# A nanobody against a Bacteroidales DUF721 domain-containing protein

Target sequence: MEKREAKRLSEILPNVVGTVFGTDCQLRILESRAIEFWPEVIGSVAAAYTSDLKFVNGTLIVKVSSPILRHELFMQCAVLVEKLNKKVGEKVVLKILFR

Starting nanobody: EVQLVESGGGLVQAGDSLRLSCTASGRTLSVYIVAWFRQAPGKEREFVSVIVWFDGKTDYADSVRGRFSISADSAKNTVYLQMNSLKPEDTAVYYCAVGSILTNDSPSTEGAYDHWGQGTQVTVSS

Numbering runs sequentially along each chain, without an antibody scheme. The site is largely helical, covering target residues E40 to Y49 and S66 to Q76. At the start, binder V31 in CDR1 meets target E72. In CDR2, F54 lies against target Y49, S66, I68 and L69, while D55 and K57 also touch Y49. In CDR3, I101 and P107 rest on target V45, and L102 on target L73.

All structures and binding effects here are computed, not measured. Each design is built on the best so far, called the reference, and compared with it.

## CDR2 and its neighbours around target Y49

Q: Is the design with D to A at position 55 and L to M at position 102 predicted to bind more strongly?

A: No, it is predicted to bind more weakly, so the reference stays. Binder M102 adds target I42 and Q76 to its L73 contact. However, A55 cannot hydrogen bond to target Y49 as aspartate does, binder K57 leaves that tyrosine, and binder I101 shifts from target V45 to L69. These losses may outweigh methionine's reach.

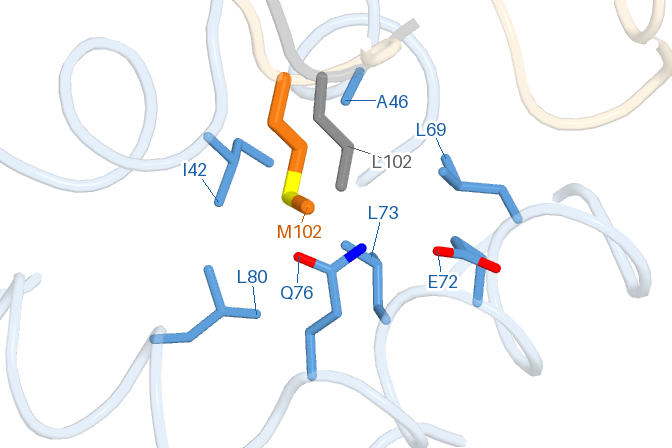
L to M at position 102 near target I42, L73 and Q76, with the old side chain gray, the new one orange and target residues blue. The close-ups each come from a single predicted structure, whose polar contacts are dashed; the text counts only contacts that most of the models share.

Q: F to I at position 54 with D to N at position 105: good idea or bad idea?

A: Bad idea; predicted binding drops sharply, and the model cannot place the binder reliably. Binder D105 has no steady target contact, so suspicion falls on position 54, where a branched isoleucine may fit poorly in place of the flat ring.

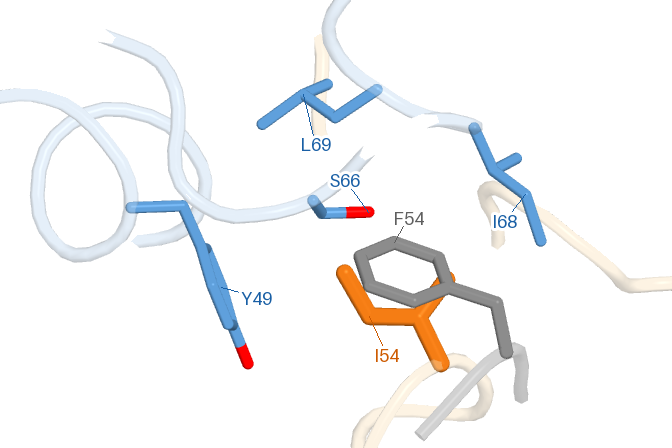
F to I at position 54, with target Y49, S66, I68 and L69.

Q: Good or bad for binding: V to I at position 52 and F to Y at position 54?

A: Very bad in the prediction, with no dependable pose. Binder V52 only grazes target V45 and Y49. Both edits add bulk, and tyrosine brings a hydroxyl toward a largely nonpolar patch, so either could be responsible.

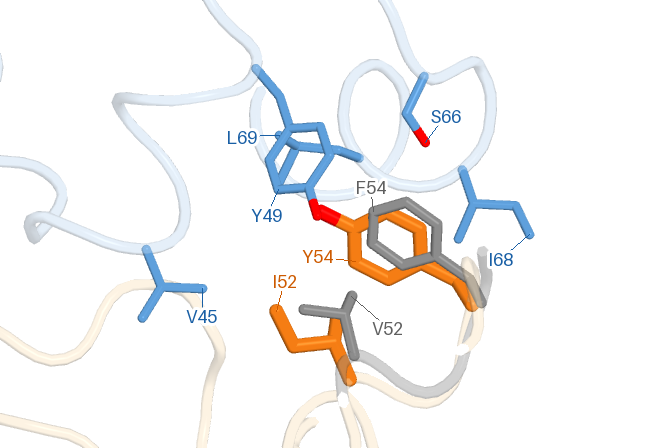
V to I at position 52 and F to Y at position 54, with target V45, Y49, I68 and L69.

Q: I'm considering S to Y at position 30 with V to F at position 52. Does this design bind better or worse than the reference?

A: Far worse, by the model's estimate, and its placement is uncertain. Binder S30 brushes target I68, and binder V52 brushes target V45 and Y49. Such light contact need not mean there is room for aromatic rings.

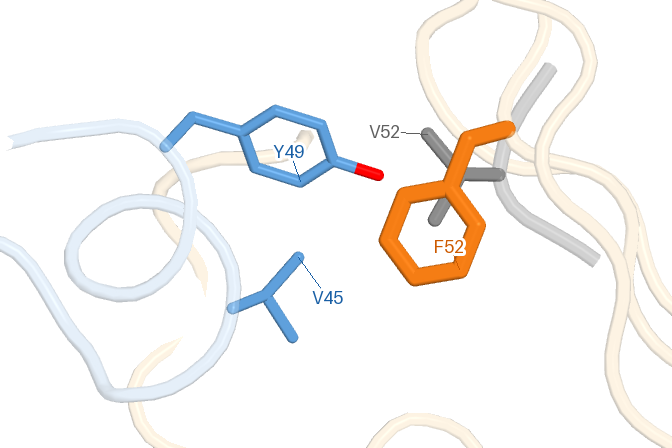
V to F at position 52, with target V45 and Y49.

Q: I need to match the reference. Does F to G at position 54 with P to K at position 107 clear that bar?

A: No, predicted binding falls far short, and no convincing complex forms. Glycine removes the ring that covers target Y49, S66, I68 and L69, while lysine puts a charge where proline meets target V45. Both edits may also loosen their loops.

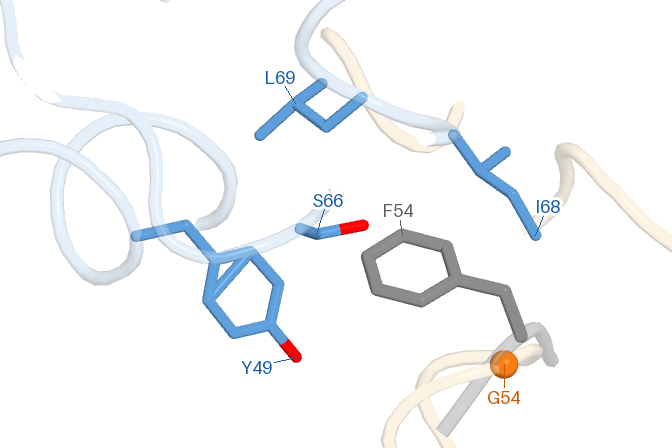
F to G at position 54, laid onto the earlier design's pose, with target Y49, S66, I68 and L69.

Q: Does the model expect stronger binding with V to W at position 52 and I to Y at position 101?

A: No, it expects much weaker binding and finds no trustworthy pose. Both original side chains are aliphatic and lie by target V45, an area that large rings may overcrowd.

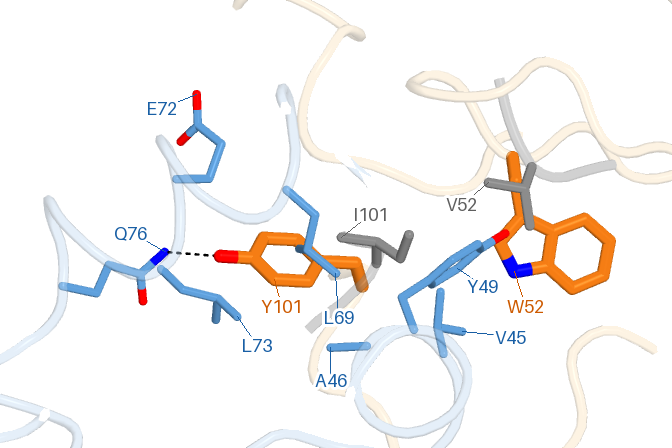
V to W at position 52 and I to Y at position 101, with target V45, A46, Y49 and L69.

## The three loops across the target helices

Q: V to L at position 31 with N to T at position 104: good idea or bad idea?

A: Good idea; predicted affinity rises, and this becomes the reference. The longer binder L31 keeps target E72 and reaches nonpolar I68, although binder F54 lets go of target I68 and L69. Binder T104, like the asparagine, only skims the target around E40 to G43. Leucine's reach is a plausible cause, but neither edit is tested alone.

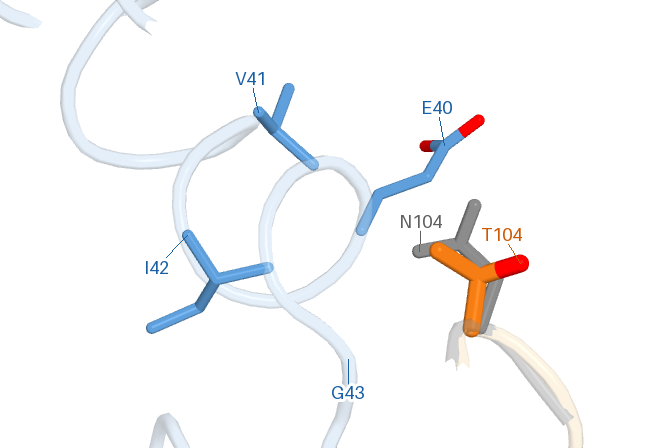
N to T at position 104, with target E40, V41, I42 and G43.

Q: Good or bad for binding: V to A at position 52 and D to S at position 55?

A: Decidedly bad for predicted binding, and the pose becomes unreliable. Alanine offers less surface toward target V45 and Y49, and serine may be too short to preserve aspartate's hydrogen bond to Y49. Both larger and smaller replacements for binder V52 accompany steep losses, suggesting a close fit.

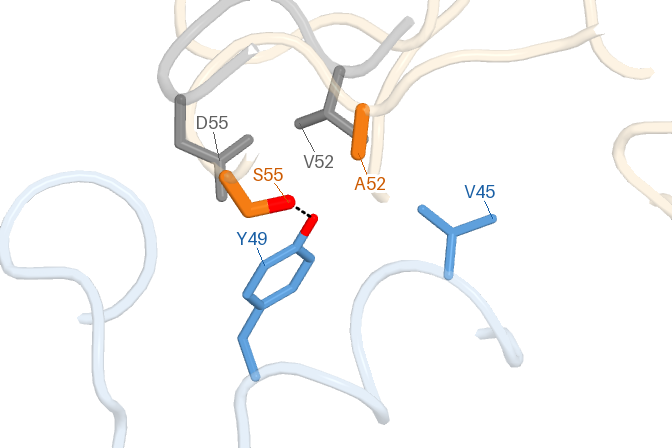
V to A at position 52 and D to S at position 55, with target V45 and Y49.

Q: Would ordering F to L at position 54 with L to M at position 102 get me better or worse binding?

A: Better, as modelled, and both edits enter the reference. Binder L54 retains the ring's contacts with target Y49 and S66, while flexible M102 extends beyond target L73 to I42 and Q76. Binder L31 gains target L69, and binder I101 gains target Y49 and a backbone hydrogen bond with A46. Methionine makes the same contacts in the weaker A55 design, which suggests that alanine is the liability there, though the backgrounds differ.

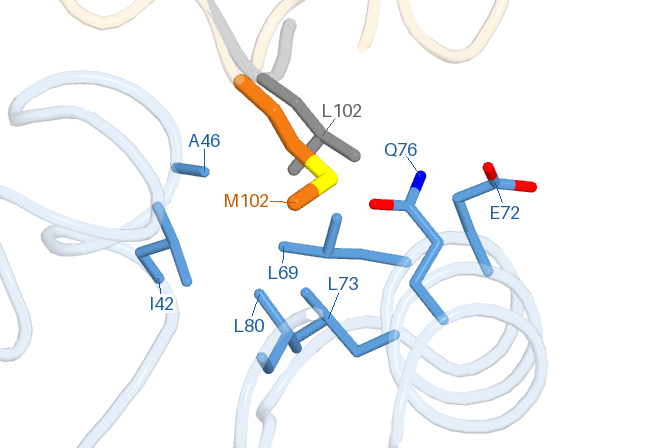
L to M at position 102, with target I42, L73 and Q76.

Q: Does L to Y at position 31 with I to N at position 101 at least match the reference?

A: No, it is predicted to fall well below it, without a credible pose. Tyrosine may be too bulky where leucine fits against target I68, L69 and E72. Polar asparagine is probably a poor substitute for isoleucine against target V45 and Y49.

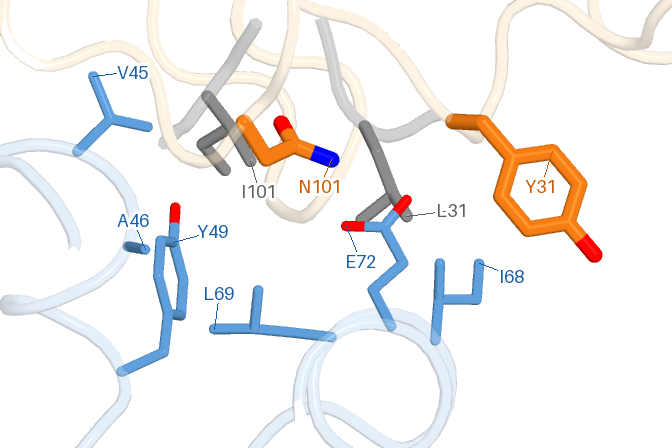
L to Y at position 31 and I to N at position 101, with target V45, Y49, I68, L69 and E72.

Q: Is binding predicted to strengthen with I to W at position 101 and M to L at position 102?

A: No, predicted binding is far weaker, and the binder's position is unresolved. Leucine at 102 is tolerated in earlier references, so tryptophan is the likelier problem. Its size may disturb the close backbone approach to target A46.

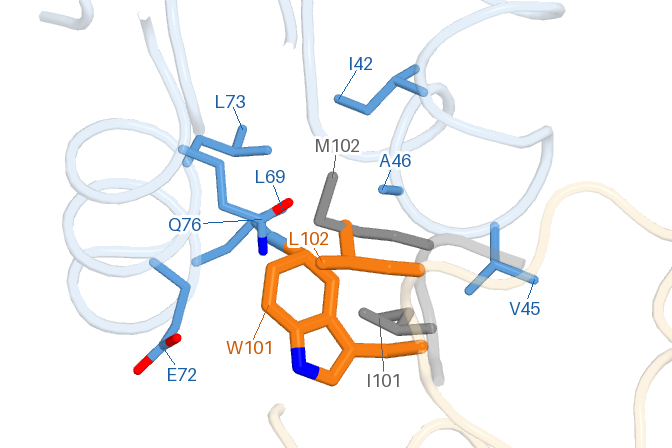
I to W at position 101 and M to L at position 102, with target I42, V45, A46 and L73.

## CDR3 beside the target's G43 turn

Q: L to N at position 54 with T to Q at position 103: good idea or bad idea?

A: Bad idea; computed affinity falls steeply. Binder N54 gives up leucine's contacts with target Y49 and S66 and merely grazes I68. Binder Q103 skims target I42, G43 and S44 just as threonine does, so lost nonpolar packing at 54 is the more evident explanation.

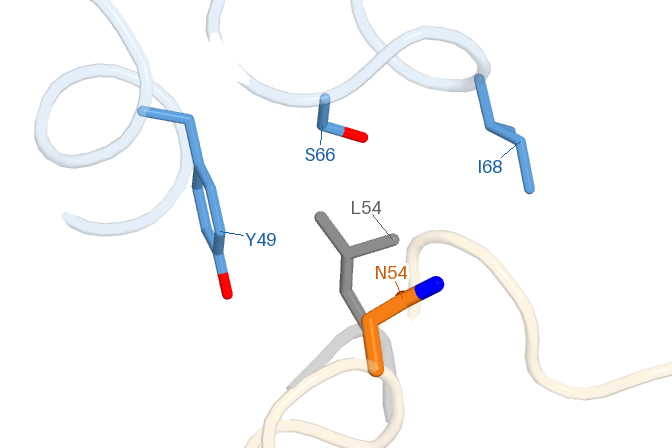
L to N at position 54, with target Y49, S66 and I68.

Q: Good or bad for binding: L to I at position 31 and T to N at position 103?

A: Bad, by a wide predicted margin. Binder I31, branching nearer the backbone than leucine, keeps target E72 but loses I68 and L69. Binder N103 and T104 form backbone hydrogen bonds with target I42 and S44, respectively. Meanwhile, binder I101 loses its bond to target A46, and M102 loses target I42 and Q76. CDR3 seems to settle less favorably, despite new contacts from binder L54 to target I68 and binder I101 to target L69.

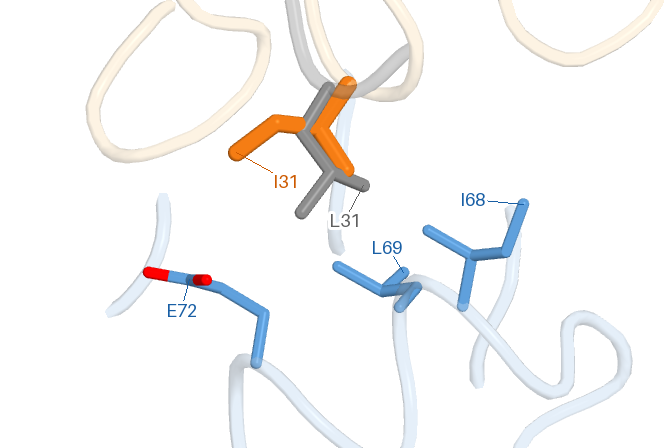
L to I at position 31, with target I68, L69 and E72.

Q: I might order T to M at position 103 with P to Y at position 107. Is it better or worse than the reference?

A: Much worse, the model predicts. Binder M103 lies against target I42 and bonds to its backbone, and T104 again bonds to target S44. Once more, binder I101 loses its bond to target A46, and M102 loses target I42 and Q76. Binder Y107 also keeps little of proline's contact with target V45. The new bonds apparently do not repay these losses.

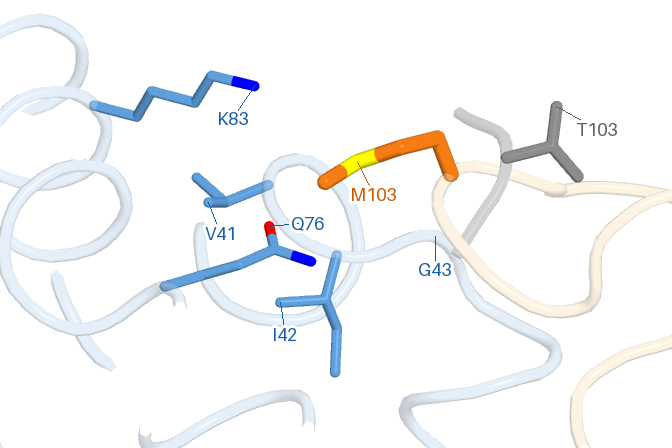
T to M at position 103, with target V41, I42, G43 and Q76.

Q: With the reference as my minimum, does T to S at position 103 with S to Y at position 108 qualify?

A: Yes, it surpasses the reference in predicted binding and replaces it. Binder S103 only brushes target G43 and S44, and position 108 has no steady target contact before or after. The contacts do not explain the gain.

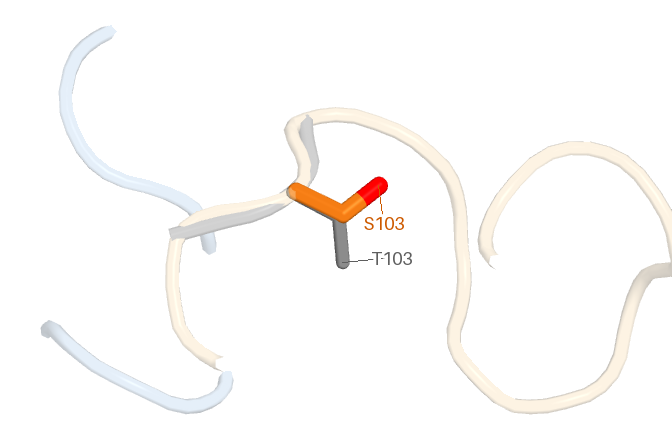
T to S at position 103, with no target residue close enough to be drawn.

Q: Are L to I at position 31 and S to Y at position 103 predicted to strengthen binding?

A: No, they are predicted to weaken it, and the reference stays. Binder Y103 spreads over target V41, I42, Q76, L80 and K83, hydrogen bonding to Q76 and the I42 backbone. Binder T104 bonds to the backbone of target S44 and V45, and I101 gains target L69. Yet binder I31 again loses target I68 and L69, M102 loses target I42 and Q76, and V52 loses target V45. A broad new patch may not compensate for disturbing existing ones.

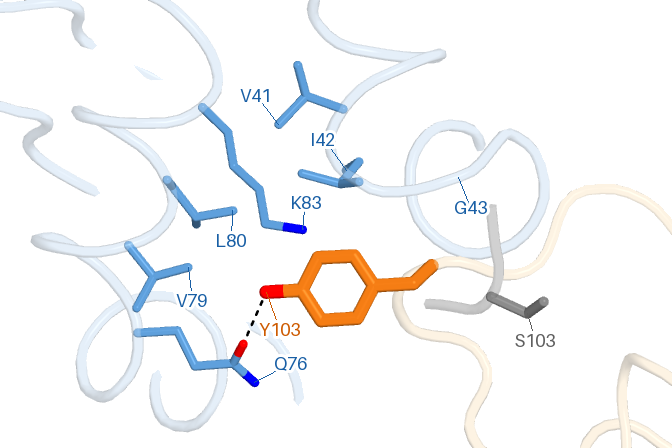
S to Y at position 103, with target V41, I42, Q76, L80 and K83.

## The whole interface

The best design is the last reference, carrying L31, L54, M102, S103, T104 and Y108. It has a confidently modelled interface and is predicted to bind far better than the start.

Final sequence: EVQLVESGGGLVQAGDSLRLSCTASGRTLSLYIVAWFRQAPGKEREFVSVIVWLDGKTDYADSVRGRFSISADSAKNTVYLQMNSLKPEDTAVYYCAVGSIMSTDSPYTEGAYDHWGQGTQVTVSS

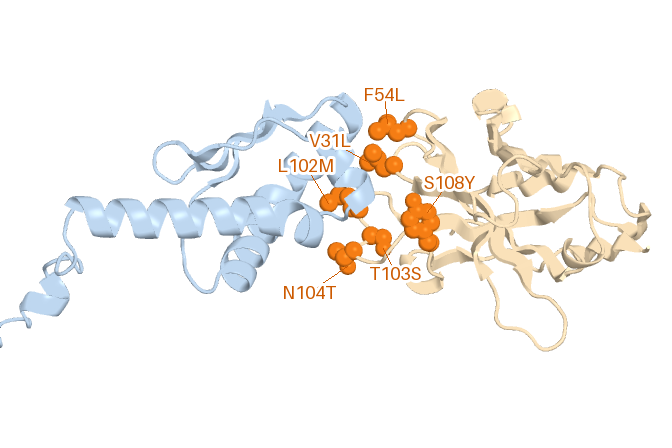
The final complex, with the target pale blue, the binder pale orange and side chains that differ from the start as orange spheres.

The predictions favor mostly aliphatic side chains against this target, though paired edits make each preference an inference. Binder L31 covers target I68, L69 and E72, with S30 also against I68. Around target V45 and Y49, the favored binder residues are valine at 52, leucine at 54, hydrogen-bonding aspartate at 55 and proline at 107. In CDR3, I101 packs there too and bonds to the backbone of target A46, while M102 spans target I42, L73 and Q76.

The predictions disfavor aromatics at binder positions 31, 52 and 101, isoleucine at 31 or 54, polar residues or glycine at 54, asparagine at 101, and removal of D55. Position 103 fares best when small: designs in which it bonds to target I42 all lose M102 contacts and are predicted to bind more weakly.